User: The target is a Halobacterial output domain-containing protein from Natrialbaceae.

Target sequence: MHPALATAFDRIAAREGREPTALPPLYEAVDPEAVTALLESPAAVTVRFAYAGYVVVIGPDPLEVEVIDEDR

Starting nanobody, numbered sequentially: QVQLVETGGGLVQPGGSLRLSCTASGFTFDFHRMNWVRQAPGKGLEWLSRISAFSSRIKYADSVKGRFTISRDNAKNTLYLQMNSLQPDDTAVYFCAREAYDFDLDKFILDSWGQGTQVTVSS

The predicted pose of the binder on its target:
Amino acid sequence: MHPALATAFDRIAAREGREPTALPPLYEAVDPEAVTALLESPAAVTVRFAYAGYVVVIGPDPLEVEVIDEDR
Amino acid sequence: QVQLVETGGGLVQPGGSLRLSCTASGFTFDFHRMNWVRQAPGKGLEWLSRISAFSSRIKYADSVKGRFTISRDNAKNTLYLQMNSLQPDDTAVYFCAREAYDFDLDKFILDSWGQGTQVTVSS
């Protein structure tokens, strides 16, 4: 799993008070291998997807990871 | 096709209790926050409560806090609302609503609703 996906997963697990392995499988929302390929491409790529009541935003810098919900 | 079906409404005396259920199909239930919303006769929609995908974060409107309890059973694809200490002004149609991110609007919305179940609180 790409480090950015792992970062997003860990943040969602922490917000849910769960172990990452207790979350729904990521492949039910996105293809992790396809996301990895996009993030490792030479082009500047931003990936956004919905997962478990959150929106994950990665890039264009692979170190830029956001996990968004509506709780303010 | 997304479907939400509310059941458990009916006539109840003041001070009584009811438990509403909402059965979900056509989508991955535990990917979504879920909400209860009601509409009293001749009034607008009133948001009541929201529960996160795994029940770790729950929020209530002040009007129902302490009397209503939201819960979900992800194994049964079912959302619940336990309503206690009901009063005549709780009379309304109660809706179950799915929360989803709308990528065109760039925000979370209530994108799918059930048909509602009538709750009437009267002597």
């Amino acid at each position: 799993m790409h480090p950015a996906l792992a970062t997003a997963f860990d943040r969602i697990a922490a917000r849910e008070g769960r172990e990452p392995t207790a979350l729904p499988p990521l492949y039910e929302a996105v293809d992790p291998e396809a996301v990895t390929a996009l993030l490792e491409s030479p082009a500047a790529v931003t990936v956004r997807f919905a997962y478990a009541g959150y929106v994950v935003v990665i890039g264009p810098d692979p170190l830029e990871v956001e996990v968004i919900d509506e709780d303010r | 096709q997304v479907q939400l079906v509310e059941t458990g409404g009916g006539l109840v005396q003041p001070g009584g209790s009811l438990r509403l259920s909402c059965t979900a199909s056509g989508f991955t239930f535990d990917f979504h926050r879920m909400n209860w919303v009601r509409q009293a006769p001749g009034k607008g929609l009133e948001w009541l409560s929201r529960i996160s995908a795994f029940s770790s974060r729950i929020k209530y409107a002040d009007s129902v806090k302490g009397r209503f309890t939201i819960s979900r059973d992800n194994a049964k694809n079912t959302l619940y609302l336990q309503m206690n200490s009901l009063q005549p002004d709780d009379t309304a149609v109660y809706f179950c609503a799915r929360e989803a991110y709308d990528f065109d609007l760039d925000k979370f919305i209530l994108d799918s609703w059930g048909q509602g179940t009538q709750v009437t609180v009267s002597s």

Reply: All structures and binding outcomes discussed here are computed, not measured.

User: What does Phe31→Gly/Arg33→Lys do in the binder's CDR1?

Reply: Predicted binding is about the same, so the starting design remains the template. Gly31 gives up the ring's contacts with target Pro24, Glu28, Ala29 and Tyr51 but keeps the backbone hydrogen bond to Gly53. Lys33 hydrogen-bonds to the target backbone at Gly53 and Asp69, which Arg33 only grazes, so the substitutions may offset each other.

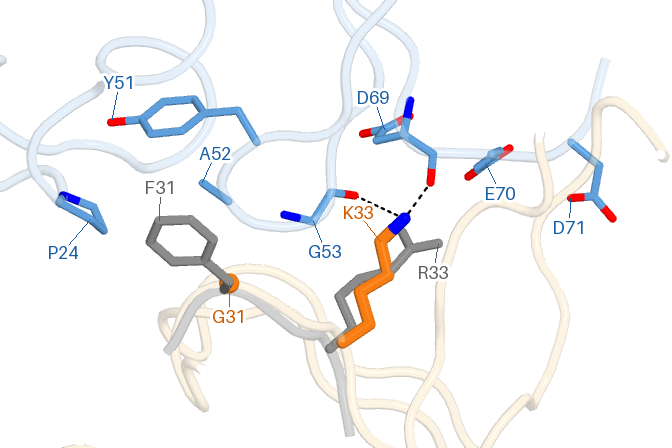
Phe31→Gly/Arg33→Lys, with old side chains gray, new ones orange, and target residues, including Pro24, Tyr51, Gly53 and Asp69, blue. Dashes in these pictures mark polar contacts in a single prediction; the text follows the consensus of the predictions, so the two can differ.

User: And Phe54→Val in CDR2?

Reply: The prediction is essentially unchanged, and the template stays. Phe54 lies against target Glu16, Arg18, Leu23 and Pro24, while the smaller valine touches Glu16 and makes a backbone hydrogen bond with Arg18. New contacts nearby, including a hydrogen bond from binder Ser52 to target Glu16, may compensate for the lost packing.

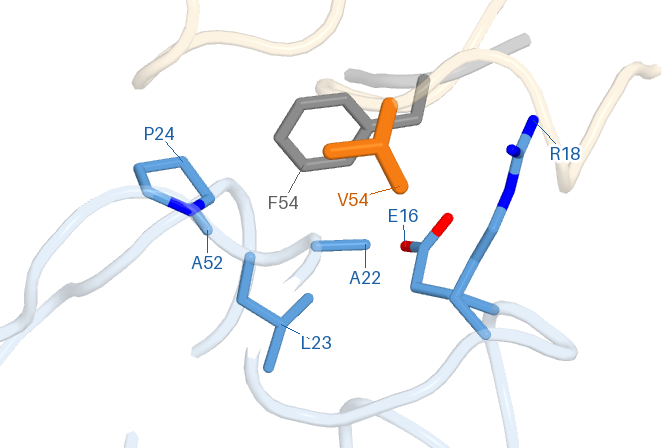
Phe54→Val beside target Glu16, Arg18, Leu23 and Pro24.

User: How does Phe31→Asn/Phe103→Leu fare?

Reply: This mutant is predicted to bind more weakly. It removes the ring at 31 and the CDR3 ring that covers target Arg48, Phe49 and Ala50. Reduced nonpolar packing is a plausible cause, but the mutant cannot be placed reliably, and neither substitution can be singled out.

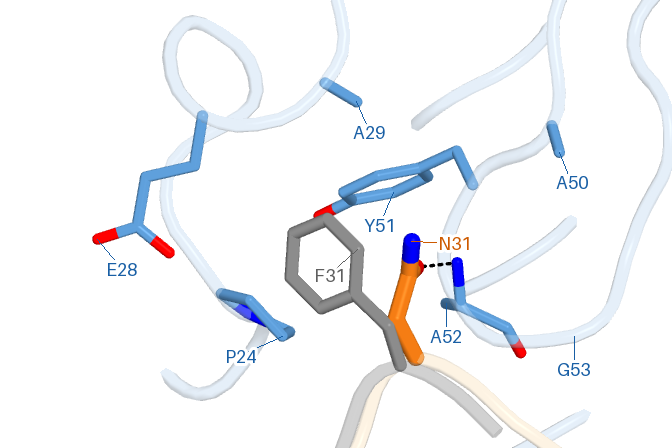
Phe31→Asn near target Pro24, Glu28, Ala29 and Tyr51.

User: What about Phe31→Met?

Reply: It gives a predicted gain and becomes the template. Methionine retains contact with target Pro24, Glu28 and Tyr51, trades Ala29 for Ala52, and adds a backbone hydrogen bond to Ala52 beside the one to Gly53. Its flexible, nonpolar chain may let the loop settle closer, although binder Asp30 now sits near the like-charged target Glu28.

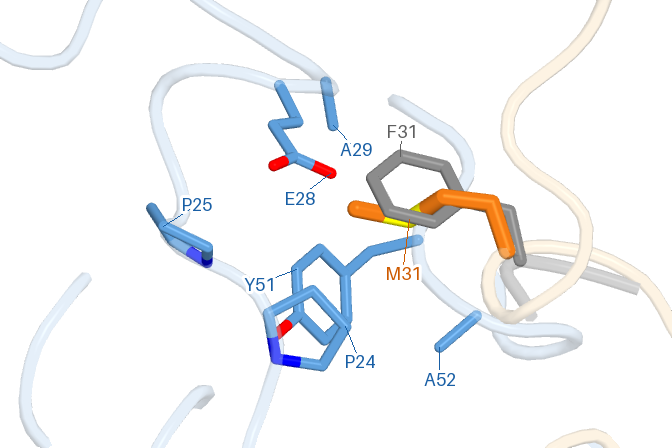
Phe31→Met among target Pro24, Glu28, Tyr51 and Ala52.

User: With Met31 in place, what does Phe54→Arg do?

Reply: The result is a predicted loss. Arginine keeps target Leu23 and Pro24 and hydrogen-bonds to the backbone of Ala22, but leaves Glu16, Arg18 and Ala52. It forms no salt bridge with target Glu16, so its charge may bring little return.

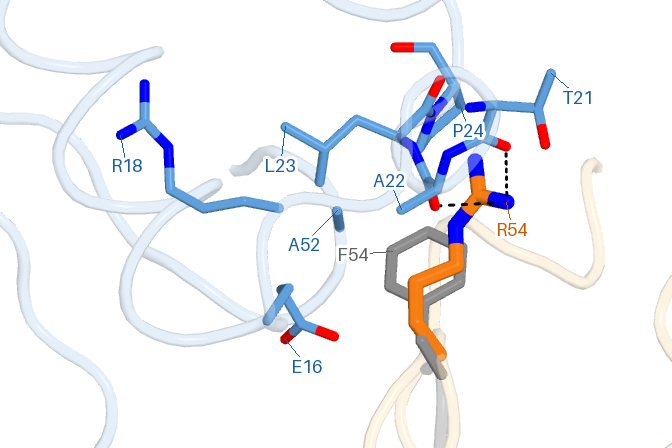
Phe54→Arg with target Glu16, Arg18, Ala22, Leu23 and Pro24.

User: And Phe103→Ile/Asp106→Glu in CDR3?

Reply: The pair is predicted to bind more weakly. Glu106 preserves the salt bridge to target Arg48, whereas Ile103 has no lasting hold on the target strand from Arg48 to Ala50. That suggests the missing flat ring is responsible, though the longer acid could contribute.

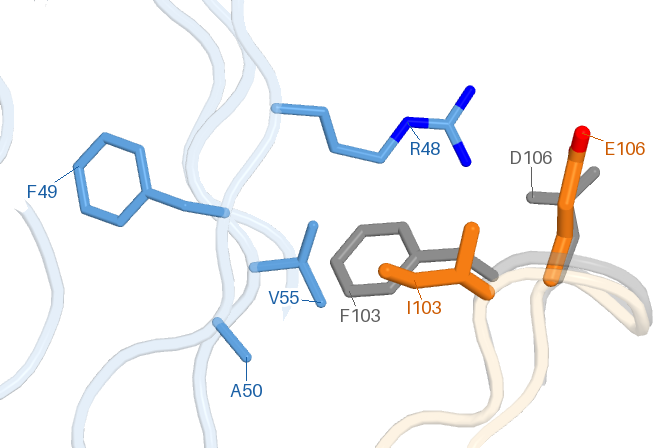
Phe103→Ile/Asp106→Glu beside target Arg48, Phe49, Ala50 and Val55.

User: What happens with Lys59→His/Asp106→Ser?

Reply: A large predicted loss follows, with no dependable model of the complex. Lys59 in CDR2 has no stable target contact in the template, while Asp106 pairs with target Arg48. A neutral serine cannot form that salt bridge, which is the likelier explanation, although the substitutions are not separated.

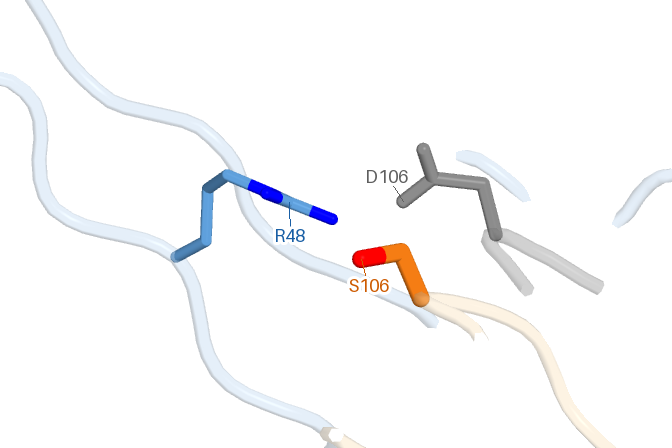
Asp106→Ser near target Arg48, with the mutant laid onto the template's pose.

User: How about Arg57→Ile/Phe103→Ile?

Reply: It is a predicted loss. Arg57 in CDR2 hydrogen-bonds to target Tyr54 and forms a salt bridge with Asp69; isoleucine can do neither and only brushes Arg15 and Tyr54. Ile103 again loses the ring's contacts. A new salt bridge between binder Arg50 and target Glu70 apparently cannot make up the difference.

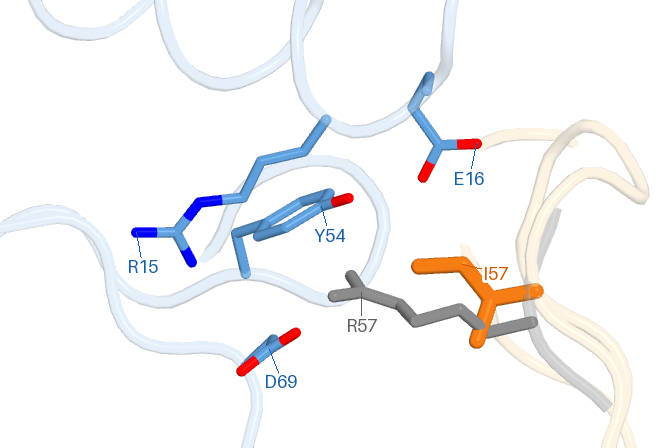
Arg57→Ile with target Arg15, Glu16, Tyr54 and Asp69.

User: What does Met31→Asn/Phe54→Tyr give?

Reply: This mutant is predicted to bind far more weakly. Both template side chains rest against target Pro24 and Ala52, and both replacements are more polar. Burying polar groups there may be costly, but the modelled placement is too uncertain to show the new contacts.

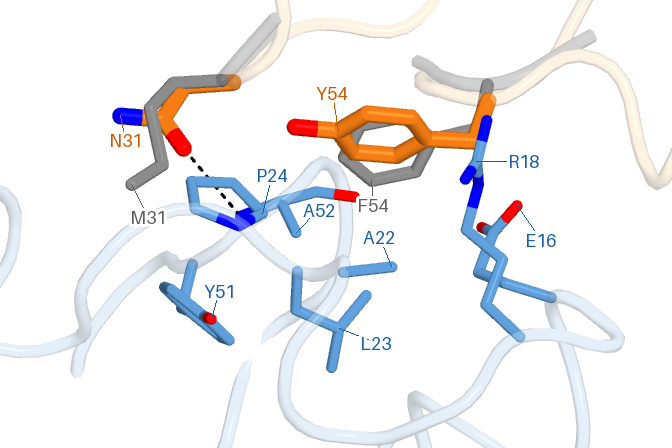
Met31→Asn/Phe54→Tyr around target Glu16, Pro24, Tyr51 and Ala52.

User: And Met31→Gly?

Reply: It brings a predicted loss, and the binding geometry becomes uncertain. Glycine has no side chain to fill the space by target Pro24 and Tyr51, and may loosen the loop. The earlier glycine mutant holds level, but it also carries Lys33 and is compared with the less favorable Phe31.

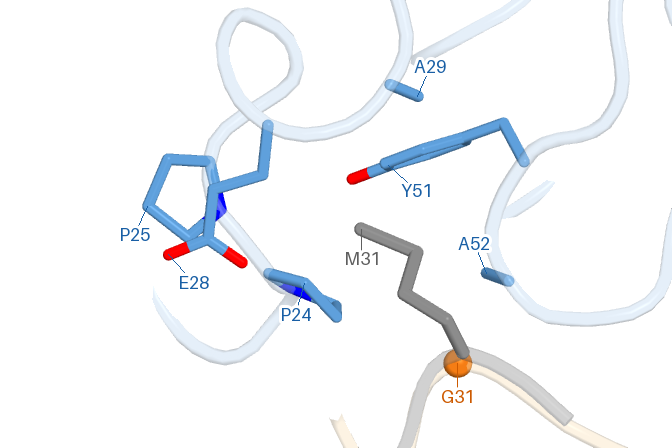
Met31→Gly beside target Pro24, Glu28, Tyr51 and Ala52.

User: What is the effect of Arg57→Asp?

Reply: The predicted loss is large. No reliable pose emerges, but the substitution replaces the positive partner of target Asp69 with a short acid, probably turning attraction into repulsion.

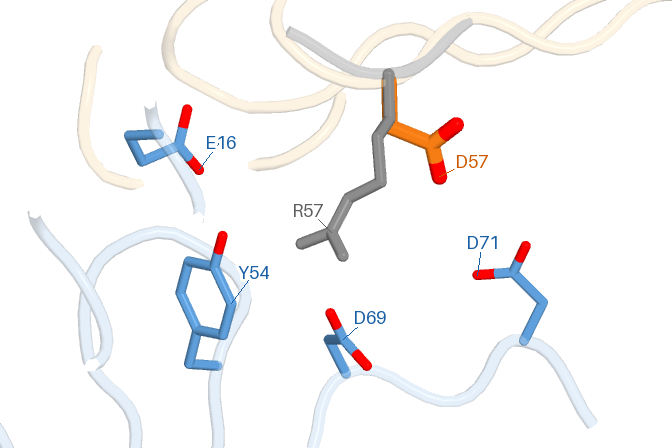
Arg57→Asp laid onto the template's pose, near target Glu16, Tyr54, Asp69 and Asp71.

User: How does Phe54→Asn/Phe103→Ile do?

Reply: It is predicted to bind much more weakly and has no trustworthy placement. Losing nonpolar contact both around target Leu23 and along the strand at Phe49 may explain why the drop exceeds those of the other Ile103 mutants.

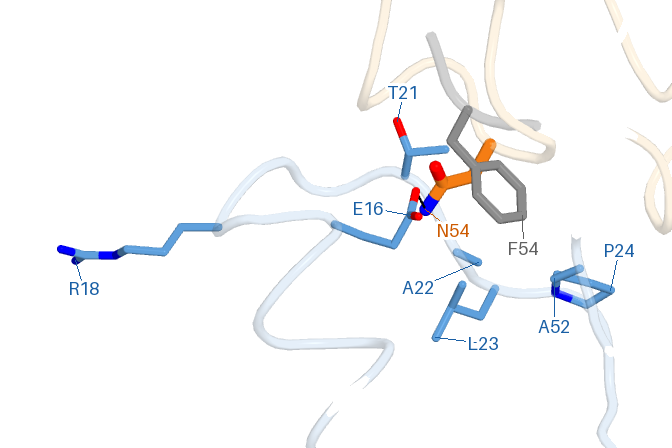
Phe54→Asn with target Glu16, Arg18, Leu23 and Pro24.

User: What about Glu99→Ser in CDR3?

Reply: That is a predicted loss. Glu99 has no persistent target contact, whereas Ser99 hydrogen-bonds to target Glu70. Binder Arg33 exchanges its bond to the backbone of target Asp69 for a salt bridge, and binder Ala53 and Phe54 leave target Ala52. These mixed changes do not clearly explain the result.

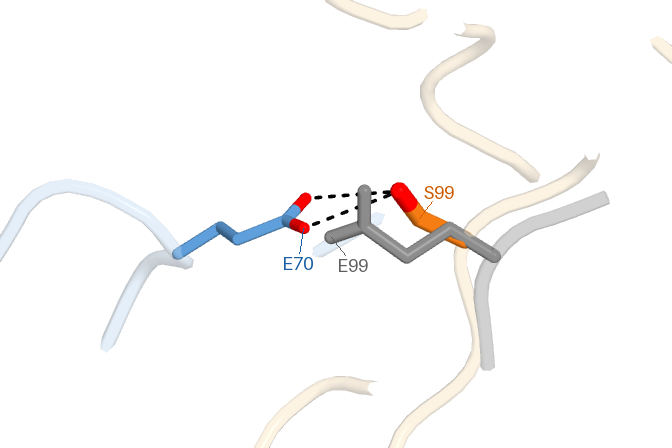
Glu99→Ser beside target Glu70.

User: And Asp30→Leu in CDR1?

Reply: Predicted binding holds about level, so the template keeps Asp30. Leucine removes the like charge near target Glu28 and touches Pro24, while binder Lys59 gains a salt bridge to target Glu70. Binder Ala53 and Phe54 lose contact with target Ala52, perhaps cancelling the benefit.

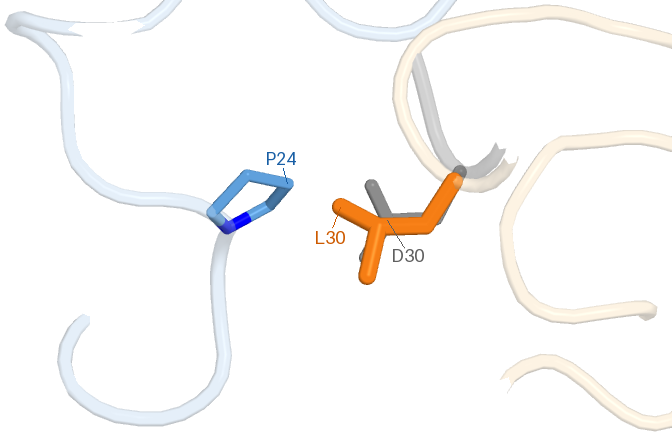
Asp30→Leu next to target Pro24.

User: What does Phe54→Val do on the current template?

Reply: It is predicted to bind far more tightly and becomes the template. Valine gives up target Pro24 and Ala52, keeps Glu16 and Leu23, and makes a backbone hydrogen bond with Arg18. Binder Ser52 gains a hydrogen bond to target Glu16, and binder Asp30 and Arg33 meet target Pro24 and Gly53, respectively.

The same substitution is neutral alongside Phe31, so its benefit depends on position 31. Perhaps CDR1 and CDR2 seat best together once both bulky rings are gone.

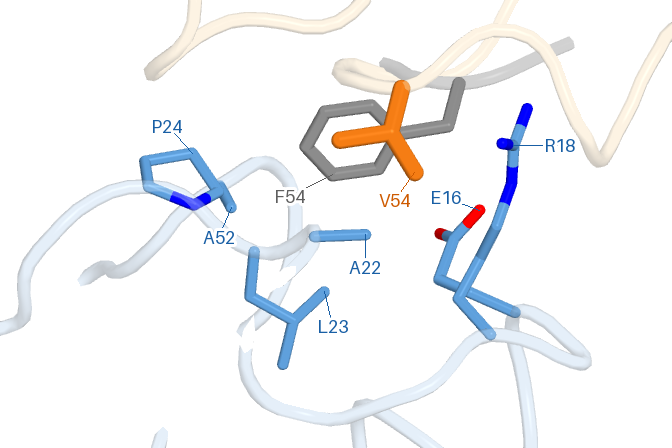
Phe54→Val among target Glu16, Arg18, Leu23 and Ala52.

User: How does Thr28→Ile/Asp30→Thr in CDR1 fare?

Reply: It yields a predicted gain and is carried forward. Ile28 keeps the contact with target Glu28, and Thr30 keeps the one with target Pro24, though binder Met31 no longer packs against target Glu28 or Ala52. Removing the negative charge near Glu28 may help, but Leu30 does that without a gain, so threonine's shape or the more nonpolar Ile28 may also matter.

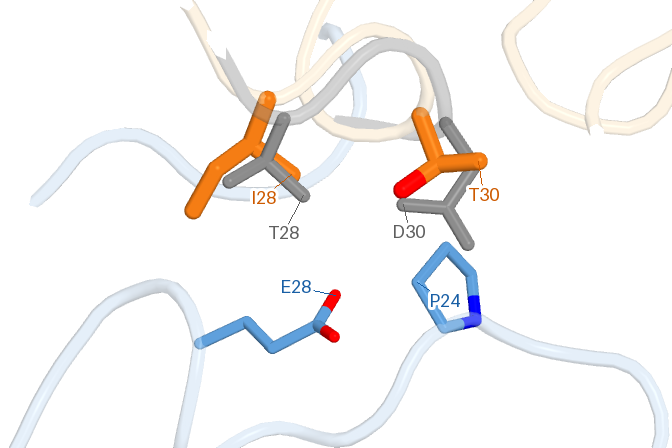
Thr28→Ile/Asp30→Thr beside target Pro24 and Glu28.

User: Which design is best overall?

Reply: Thr28→Ile/Asp30→Thr/Phe31→Met/Phe54→Val is predicted to bind far more tightly than the start, with a confidently modelled interface.

Its sequence: QVQLVETGGGLVQPGGSLRLSCTASGFIFTMHRMNWVRQAPGKGLEWLSRISAVSSRIKYADSVKGRFTISRDNAKNTLYLQMNSLQPDDTAVYFCAREAYDFDLDKFILDSWGQGTQVTVSS

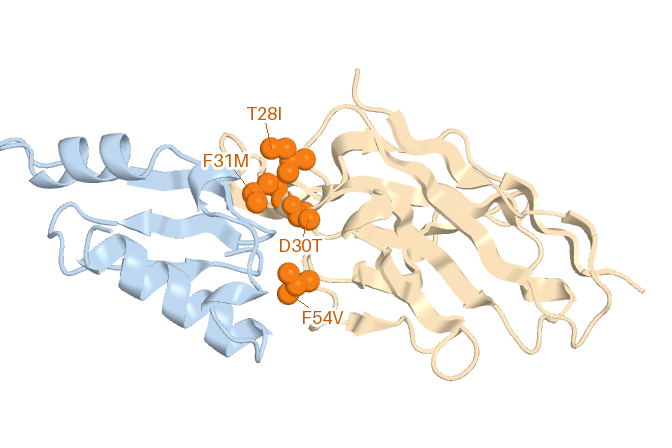
The final complex, with the target pale blue, the binder pale orange and side chains that differ from the start as orange spheres.

User: What does this target want from a binder?

Reply: In CDR1, the predictions favor a flexible, nonpolar Met31 against target Pro24 and Tyr51, with backbone bonds to Ala52 and Gly53. The uncharged binder pair Ile28 and Thr30 suits the surface at target Glu28 and Pro24.

In CDR2, they favor a compact Val54 when Met31 is present, with Ser52 and Ser56 hydrogen-bonding to target Glu16, and a positive Arg57 facing target Asp69.

In CDR3, they favor keeping aromatic Phe103 over target Arg48 to Ala50 and an acid at 106 for target Arg48, though the evidence comes from paired substitutions. Binder Tyr101 and Phe108, never varied, add aromatic contact around target Val55 and Tyr54.

The predictions argue against an acid at binder position 57, arginine at 54, glycine in place of Met31 and serine at 99. Less directly, they disfavor polar replacements at 31 and 54 and aliphatic ones at 103.